# Side-chain swaps in a nanobody against a Jatrophihabitans helix-turn-helix protein

Target sequence: MQMRVRDLAALTAYVRLLGVSQRRLAGDAGVGHATVNHLLSGRRRHCSAETAAAIERALGCPSGLFFEPVDPVEARVLATRRVTR

Starting nanobody sequence: QVQLQESGGGLVQAGGSLRLSCAASGSNLSNYVMGWYRQAPGKEREFVATINGGGSTLYADSVKGRFTISRDNAKNTVYLQMNSLKPEDTAVYYCAVNIRDGRRGSPGKLYWGQGTQVTVSS

Structure prediction before any mutation:
Amino acid sequence: MQMRVRDLAALTAYVRLLGVSQRRLAGDAGVGHATVNHLLSGRRRHCSAETAAAIERALGCPSGLFFEPVDPVEARVLATRRVTR
Amino acid sequence: QVQLQESGGGLVQAGGSLRLSCAASGSNLSNYVMGWYRQAPGKEREFVATINGGGSTLYADSVKGRFTISRDNAKNTVYLQMNSLKPEDTAVYYCAVNIRDGRRGSPGKLYWGQGTQVTVSS
Repeated sequence: MQMRVRDLAALTAYVRLLGVSQRRLAGDAGVGHATVNHLLSGRRRHCSAETAAAIERALGCPSGLFFEPVDPVEARVLATRRVTR
Repeated sequence: QVQLQESGGGLVQAGGSLRLSCAASGSNLSNYVMGWYRQAPGKEREFVATINGGGSTLYADSVKGRFTISRDNAKNTVYLQMNSLKPEDTAVYYCAVNIRDGRRGSPGKLYWGQGTQVTVSS
């Protein structure tokens, strides 16, 4: 299941409020530093449900605060065409 | 052992105001991110507001301009001032603290209070 960043500004503001580095967050989540960097910079908007859950656990926030499932219409579109960078 | 106790909930008319308090005990929480979350019947718990040790804040869009989070570190207490209340603000409001230790590979953990009911009548 694909997830997307609900609100990039909210996510980046929360990471800043915590004072945690992207490297520390990536290590705590067990994901690549590049994945975290791309999600927090907005270069990447989607990730797996596993990655989203790992990031939220590492942030210590409620599940679903920063990531939401791709809606049924968008999921259909993504399944039928190439996803751009 | 961290303990959080919310207070200040109650019944209020639409357009009214309430101030919630969250008193912390068992540890000094002045350096941690603290916040408010709410859960309406039949809905998932949702984010309302957070504040860090330095006083920086973040709000859900649904409450911006109406709610204000603040903290009093001397009293180890976080507040939520709720103005211009609407019936859709009716929920149990929970205080929470995000505690991170300094160890590598040790993610933060969210500790919850017991909640206080807010009911906004039309």

In the starting model, the nanobody covered a hydrophobic helical patch on the target (Ala13, Tyr14, Leu17, Leu18) and the loop around Pro62. Its third binding loop, CDR3, reached the target's Arg24, Asp28 and Ala58. Every structure and binding effect described here was computed, not measured.

Numbering is sequential along each chain, rather than by an antibody scheme. Swapped residues belong to the binder, and the residues they touch belong to the target. Each trial modified the running best, initially the starting nanobody.

## Trial 1: Arg100Phe + Pro107His

In CDR3, Arg100 formed a salt bridge with Asp28 and hydrogen-bonded to the Ala58 backbone, while Pro107 packed against Ala58. The swaps were expected to lower affinity and were dropped. No reliable pose emerged. Phenylalanine can make neither of arginine's polar bonds, a plausible cause, although histidine may have contributed.

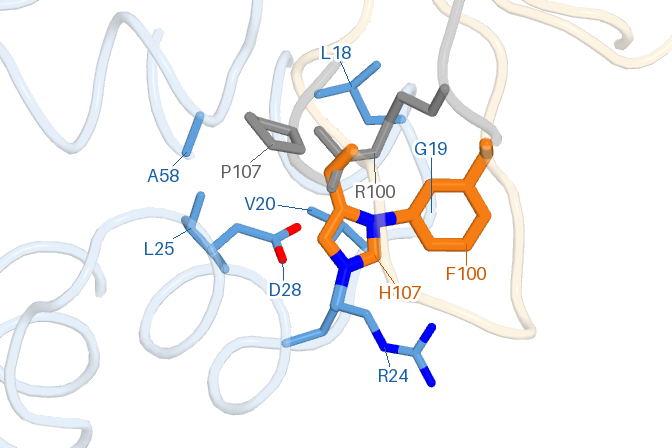
Arg100Phe + Pro107His near Arg24, Asp28 and Ala58, with old side chains gray, new ones orange and target residues blue. Throughout, dashed lines are the polar contacts of just the one model drawn; a bond that most other predictions lack is treated as absent in the text.

## Trial 2: Leu58Ile + Ser106Gly

Leu58 in CDR2 lay against Ala13, Tyr14 and Leu17; Ser106 in CDR3 grazed Arg24 and Asp28. The model suggested that these swaps hindered recognition, and they were discarded. The binder could not be placed confidently. Isoleucine's earlier branching may fit the helix poorly, or glycine may have loosened the loop.

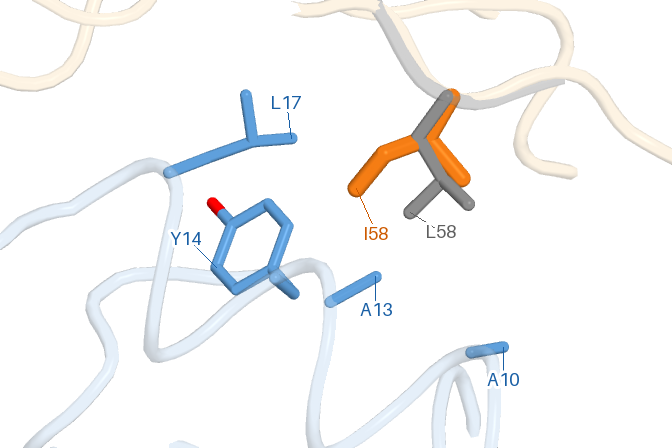
Leu58Ile overlaid on the earlier pose, beside Ala13, Tyr14 and Leu17.

## Trial 3: Arg100Gln + Arg103Phe

Arg100 paired with Asp28, and the backbone of Arg103 hydrogen-bonded to Arg24. Predicted target engagement was reduced, so neither swap was kept. The pose was again uncertain. Glutamine is polar but uncharged, hinting that polarity alone cannot replace Arg100.

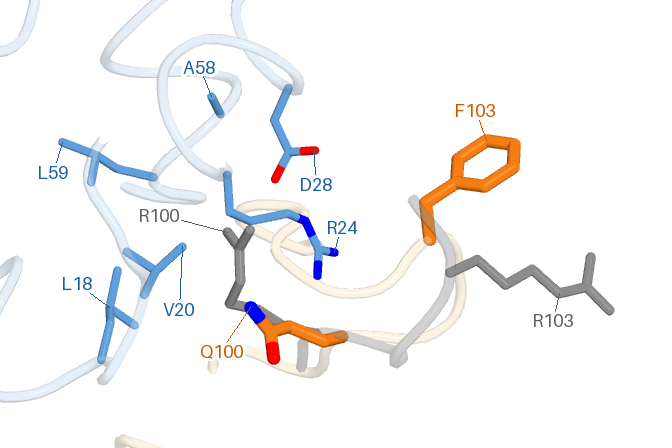
Arg100Gln + Arg103Phe overlaid on the earlier pose, near Arg24 and Asp28.

## Trial 4: Ser106Ile + Gly108Ala

Ser106 skimmed Arg24 and Asp28, while Gly108, also in CDR3, skimmed Arg57, Ala58 and Gly60. The pair strengthened the predicted interaction and became the running best. Ile106 made no lasting contact and Ala108 only light ones. The binder's Asn98 gained a hydrogen bond to the Gly60 backbone, but other contacts disappeared. Both swaps restrict backbone freedom, so the benefit may have come from loop shape.

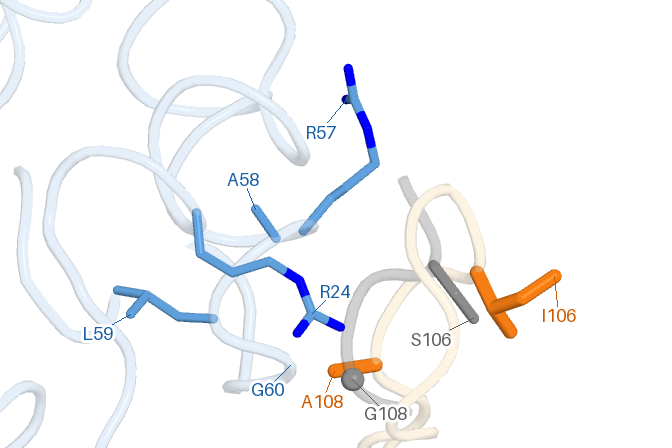
Ser106Ile + Gly108Ala with Arg24 and Arg57 through Gly60.

## Trial 5: Arg104Pro + Gly105Asn

In CDR3, Arg104 brushed Arg24 and Gly105 brushed Asp28. The best estimate was that binding stayed about the same, and the running best stood. Pro104 touched the target only lightly, and the backbone of Asn105 hydrogen-bonded to Asp28, evidently to little net effect.

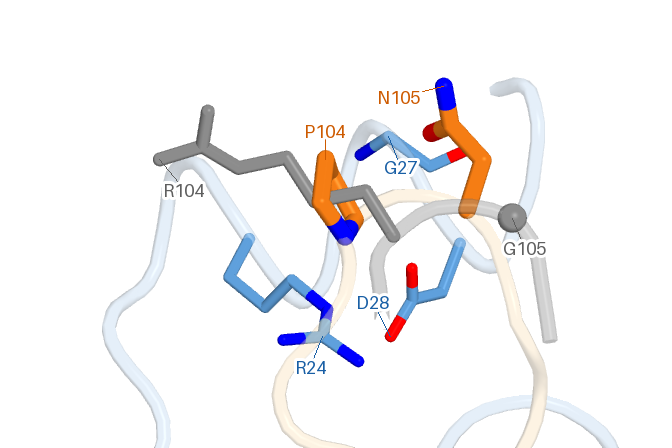
Arg104Pro + Gly105Asn beside Arg24, Gly27 and Asp28.

## Trial 6: Asn98Thr + Asp101Arg + Arg104Pro

Asn98 in CDR3 hydrogen-bonded to Tyr14 and the backbones of Leu59 and Gly60. Asp101 bonded to Arg24 through its backbone, and Arg104 grazed the same residue. Applied to the running best, the swaps favored predicted binding and were all adopted. Thr98 kept only the Gly60 contacts, Arg101 preserved the backbone bond, and Pro104 packed on Arg24. The binder's Arg100 now rested against Val20 and Arg24, and its Gly105 bonded to Asp28. Closer seating of the loop may have outweighed the lost hydrogen bonds.

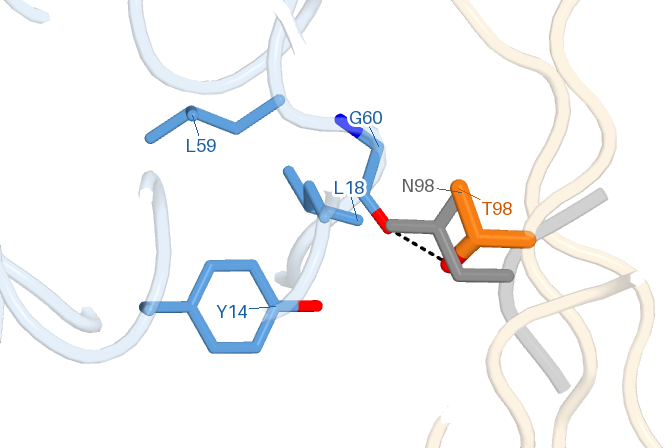
Asn98Thr among Tyr14, Leu18, Leu59 and Gly60.

## Trial 7: Leu29Val + Arg101Trp

Leu29 in CDR1 had no persistent target contact, and Arg101 held Arg24 through its backbone. The swaps were expected to raise affinity and were carried forward. Val29 remained out of contact, Trp101 kept the backbone bond, and some packing elsewhere was lost. The contacts did not explain the gain.

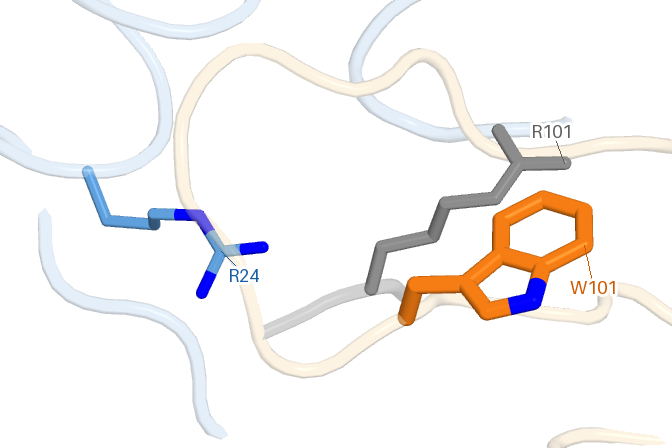
Arg101Trp beside Arg24.

## Trial 8: Leu58Phe + Gly105Ser + Leu110Phe

Leu58 packed on Ala13 and Tyr14, Gly105 made a backbone bond to Asp28, and Leu110 in CDR3 covered Cys61 and Pro62. The model suggested that the set greatly hindered recognition, and it was rejected. Phe58 shifted toward Ala9 and Ala10, leaving Tyr14, and Ser105 lost the Asp28 bond. Phe110 gained contacts with Gly60, but the binder's Arg100 lost its bond to Leu59. The larger rings may have displaced the binder.

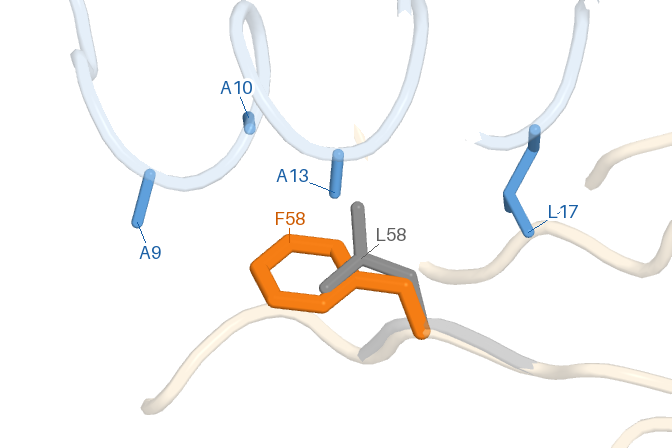
Leu58Phe near Ala9, Ala10 and Ala13, with the old binder overlaid on the new pose.

## Trial 9: Thr98Val + Ala108Leu

Thr98 hydrogen-bonded to the Gly60 backbone, and Ala108 lightly touched Arg57, Ala58 and Gly60. Predicted engagement fell sharply, and both swaps were dropped. No dependable pose was found. Valine resembles threonine but lacks its hydroxyl, and leucine may have crowded the target.

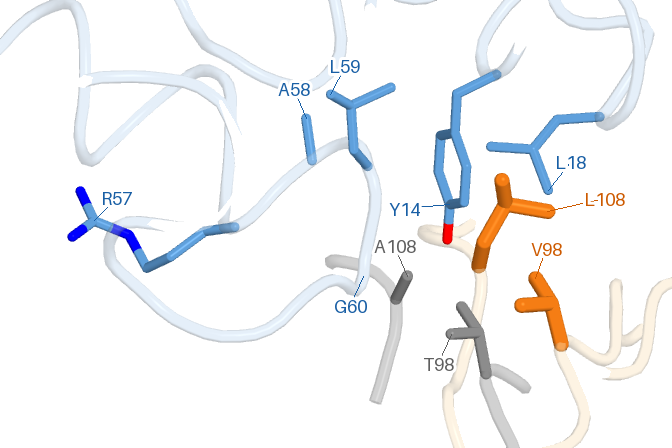
Thr98Val + Ala108Leu near Tyr14 and Arg57 through Gly60.

## Trial 10: Pro104Arg + Ala108Gly

Pro104 packed on Arg24, and Ala108 skimmed Arg57, Ala58 and Gly60. Restoring the starting residues greatly weakened the predicted interaction, so the running best stood. Arg104 merely grazed the target, and the binder's Arg100 lost Val20 and Leu59. A more flexible loop may have positioned that arginine less well.

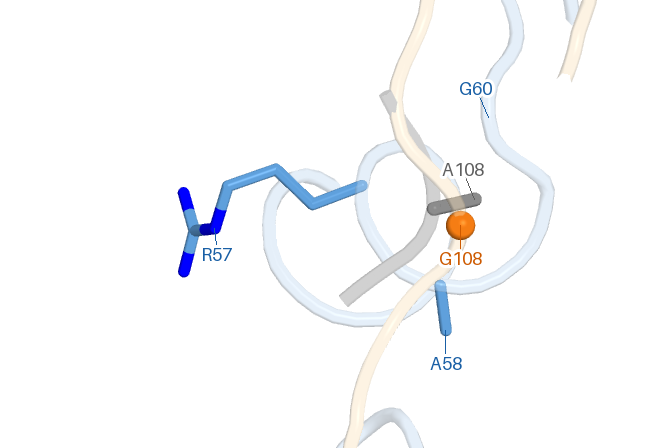
Ala108Gly beside Arg57, Ala58 and Gly60.

## Trial 11: Ser56Asp + Gly102Tyr

Ser56 in CDR2 brushed Leu17, and Gly102 in CDR3 brushed Arg24. Binding was estimated to be essentially unchanged, and the swaps were not kept. Asp56 stayed peripheral, while Tyr102 added a backbone bond to Arg24. Both positions appeared tolerant.

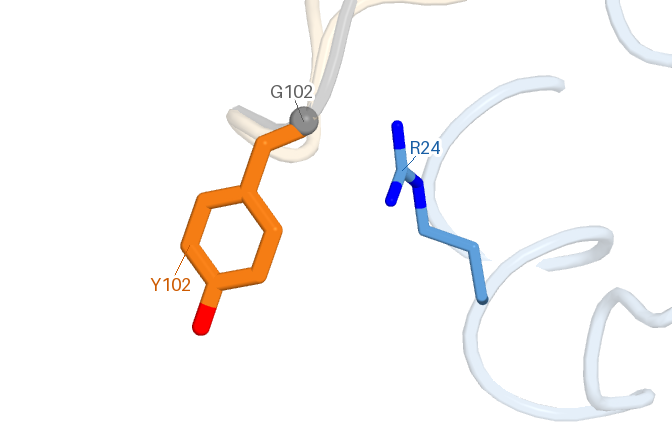
Gly102Tyr beside Arg24.

## Trial 12: Thr98Val + Pro104Asp

Thr98 bonded to Gly60, and Pro104 rested on Arg24. Applied to the running best, the pair strongly disfavored predicted binding and was discarded. The model gave no trustworthy pose. This repeat of the trial 9 result cast suspicion on valine, although it was never tested alone.

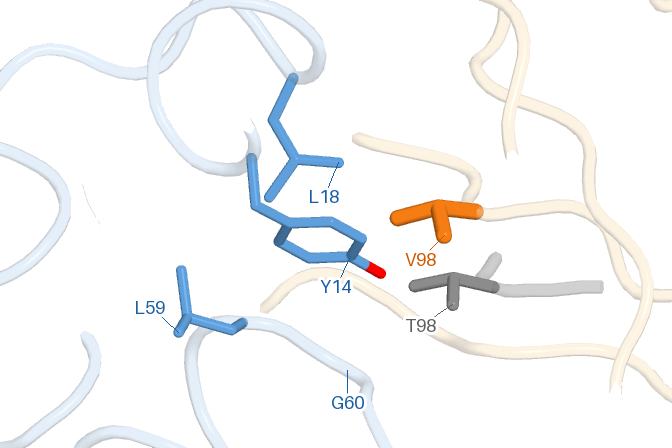
Thr98Val among Tyr14, Leu18, Leu59 and Gly60.

## Trial 13: Val33Ile + Thr50Asp

Val33 in CDR1 packed on Leu17 and Leu18; Thr50 in CDR2 grazed Tyr14 and Leu17. The swaps were expected to lower affinity substantially and were dropped. The binder took a different pose, with Ile33 losing Leu18 and Asp50 forming a salt bridge to Arg16. A charge probably suited the hydrophobic patch poorly, despite finding a partner.

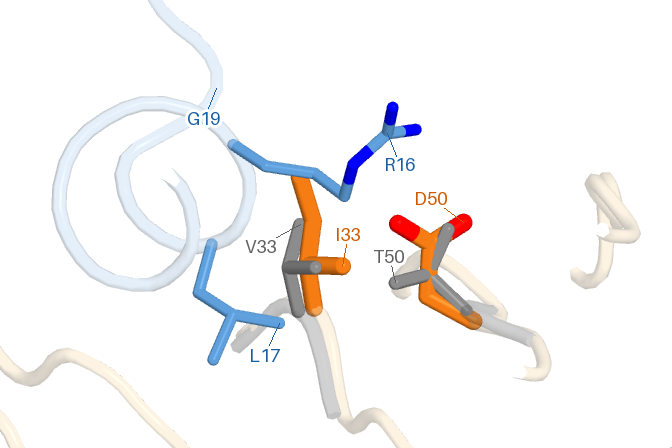
Val33Ile + Thr50Asp near Arg16 and Leu17, with the old binder overlaid on the new pose.

## Trial 14: Leu58Trp + Arg100Ser + Gly102Thr

Leu58 lay on Ala13 and Tyr14, and Gly102 skimmed Arg24. Arg100 engaged Val20, Asp28 and the backbones of Ala58 and Leu59. The model suggested severely hindered recognition, and the set was rejected. No pose was convincing. Serine lacks arginine's reach and charge, and tryptophan may have been too bulky for the helix surface.

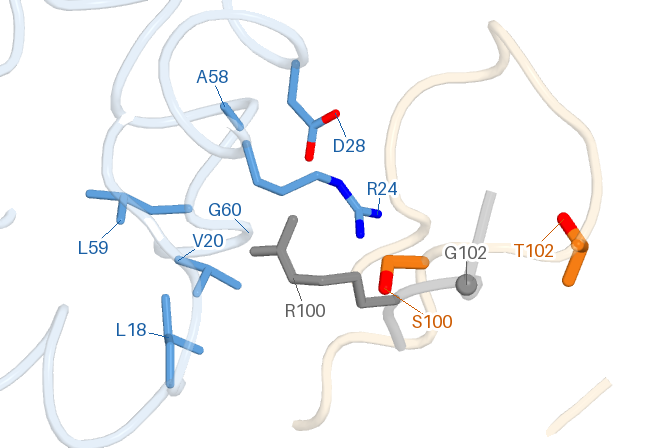
Arg100Ser + Gly102Thr overlaid on the earlier pose, near Val20, Arg24 and Asp28.

## Trial 15: Gly102Arg + Gly105Asn

Gly102 grazed Arg24, and the backbone of Gly105 bonded to Asp28. Predicted engagement improved, making this the running best. Arg102 stayed peripheral, while Asn105 kept the bond and packed on Gly27. The binder's Pro107 and Ala108 engaged Arg57, and its Leu110 regained Gly60. Replacing the glycines may have steadied CDR3. Asn105 had brought no net gain in trial 5, so any benefit probably depended on its neighbors.

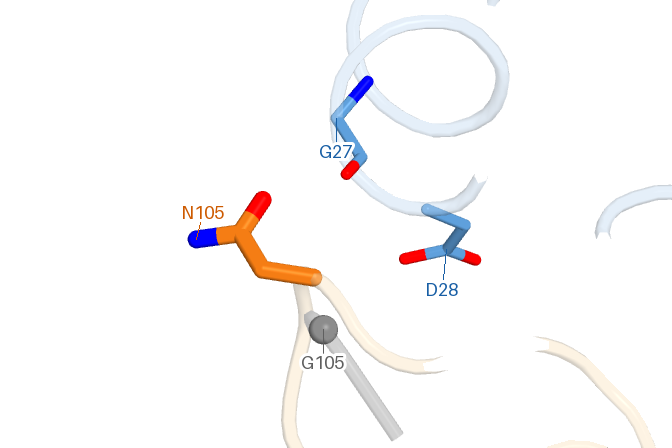
Gly105Asn beside Gly27 and Asp28.

## Trial 16: Arg102Glu + Leu110Ile

Arg102 brushed Arg24, and Leu110 covered Gly60, Cys61 and Pro62. The pair greatly weakened the predicted interaction and was discarded. Glu102 formed no salt bridge with Arg24, Ile110 lost Gly60, and the binder's Arg103 lost its bond to Arg24. Either the altered branching or the charge reversal could have unseated the loop.

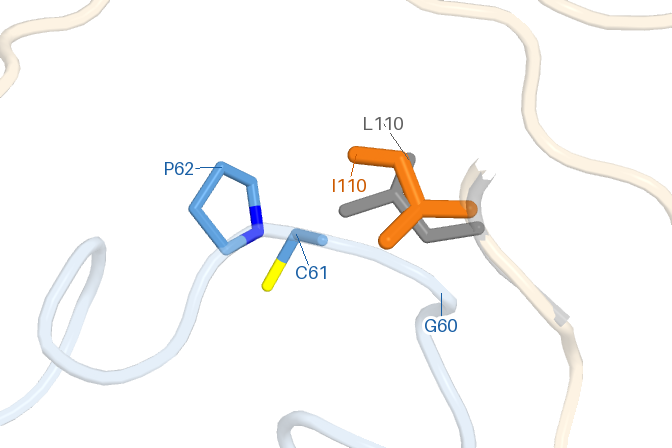
Leu110Ile against Gly60, Cys61 and Pro62.

## Trial 17: Ser56Gly + Thr98Asn + Asn105Gly

Ser56 skimmed Leu17, Thr98 bonded to Gly60, and Asn105 contacted Gly27 and Asp28. Binding was estimated to be much weaker, so none was kept. Asn98 recovered its bonds to Tyr14 and Leu59, but Gly105 left Gly27. The binder also lost the Arg100 bond to Leu59 and its hold on Arg57. Asparagine may have competed with Arg100 for the Leu59 backbone.

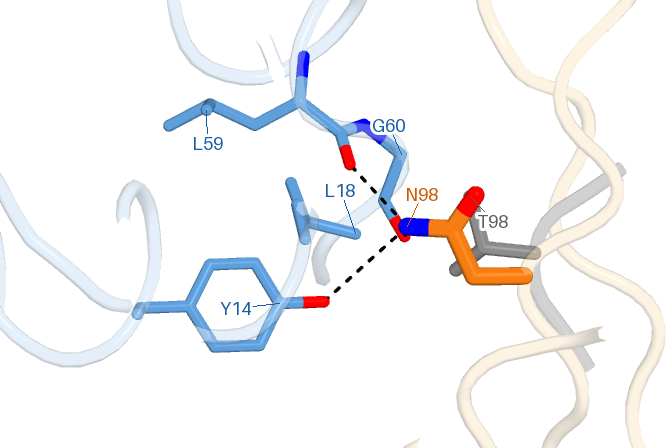
Thr98Asn among Tyr14, Leu18, Leu59 and Gly60.

## Trial 18: Pro107Ala + Ala108Tyr

Pro107 packed on Arg57, and Ala108 shared a backbone-to-backbone hydrogen bond with it. Applied to the running best, the swaps strongly disfavored predicted binding and were dropped. The binder had no well-defined placement. Losing proline may have relaxed the loop, and tyrosine, like leucine earlier, may have been too large at position 108.

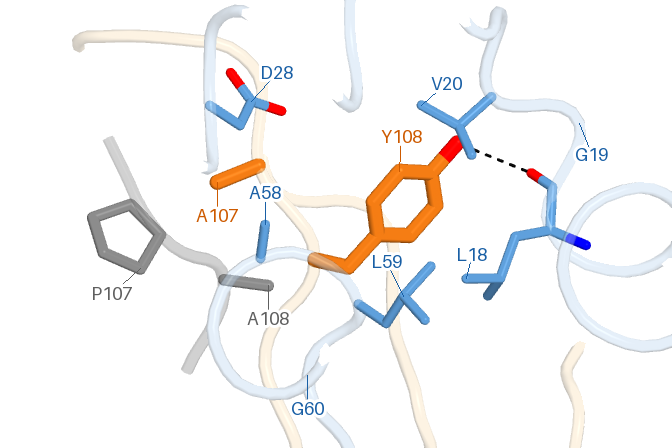
Pro107Ala + Ala108Tyr with Asp28, Ala58, Leu59 and Gly60.

## Trial 19: Thr50Ile + Thr98Arg + Arg100Glu

Thr50 packed on Leu17 and Thr98 bonded to Gly60, while Arg100 linked Asp28 with the Ala58 and Leu59 backbones. The swaps were expected to lower affinity sharply and were rejected. Ile50 added packing on Tyr14, and Arg98 took over the bonds to Ala58 and Leu59. Glu100, probably repelled by Asp28, held no stable contact, and the binder's residues 103 to 105 lost contacts too. Relocating the arginine apparently could not compensate.

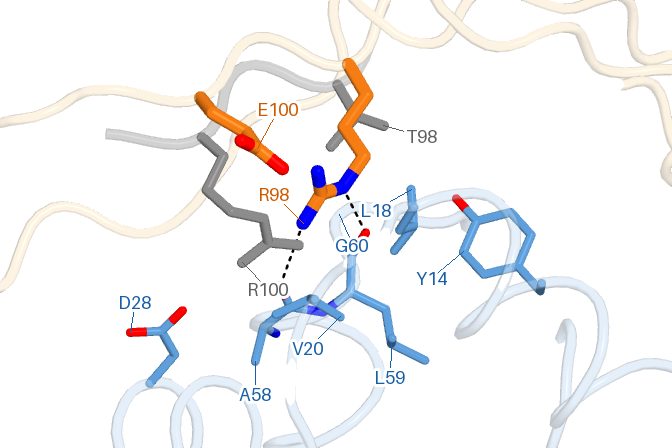
Thr98Arg + Arg100Glu near Asp28, Ala58, Leu59 and Gly60.

## The resulting design

The overall best came from trial 15. Its sequence: QVQLQESGGGLVQAGGSLRLSCAASGSNVSNYVMGWYRQAPGKEREFVATINGGGSTLYADSVKGRFTISRDNAKNTVYLQMNSLKPEDTAVYYCAVTIRWRRPNIPAKLYWGQGTQVTVSS

Relative to the start, it carried Leu29Val + Asn98Thr + Asp101Trp + Gly102Arg + Arg104Pro + Gly105Asn + Ser106Ile + Gly108Ala. It was predicted to bind far better, with a confidently modelled interface.

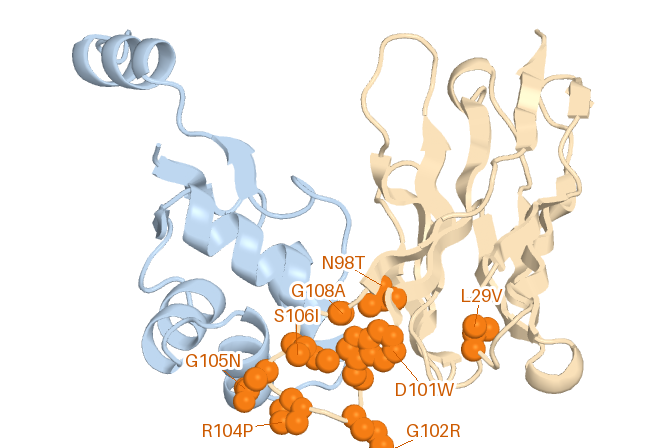
The whole final complex, with the target pale blue, the binder pale orange and side chains that differ from the start as orange spheres.

## What this target wants from a binder

Because swaps were always combined, preferences at single positions remain inferences. The predictions favor arginine at binder position 100, whose long, positive side chain reaches the target's Asp28 and the Ala58 and Leu59 backbones. Every variant replacing it fared worse. Nearby, they favor a small hydrogen-bonding threonine at 98, facing Gly60.

They also favor a conformationally restrained CDR3, with Pro104 against the target's Arg24, Asn105 at Gly27 and Asp28, and Pro107 and a small Ala108 at Arg57. Binder positions 101 and 103 hold Arg24 through their backbones.

On the hydrophobic surfaces, the predictions favor keeping the binder's Val33, Thr50, Asn52 and Leu58 against the helix bearing Tyr14 and Leu17, and its Tyr37, Leu110 and Trp112 around Pro62. They argue against bulk at 58 and 108, isoleucine or phenylalanine at 110, valine at 98 and negative charge at 50 or 100. An added hydrogen bond or salt bridge was not, by itself, a reliable sign of better predicted binding.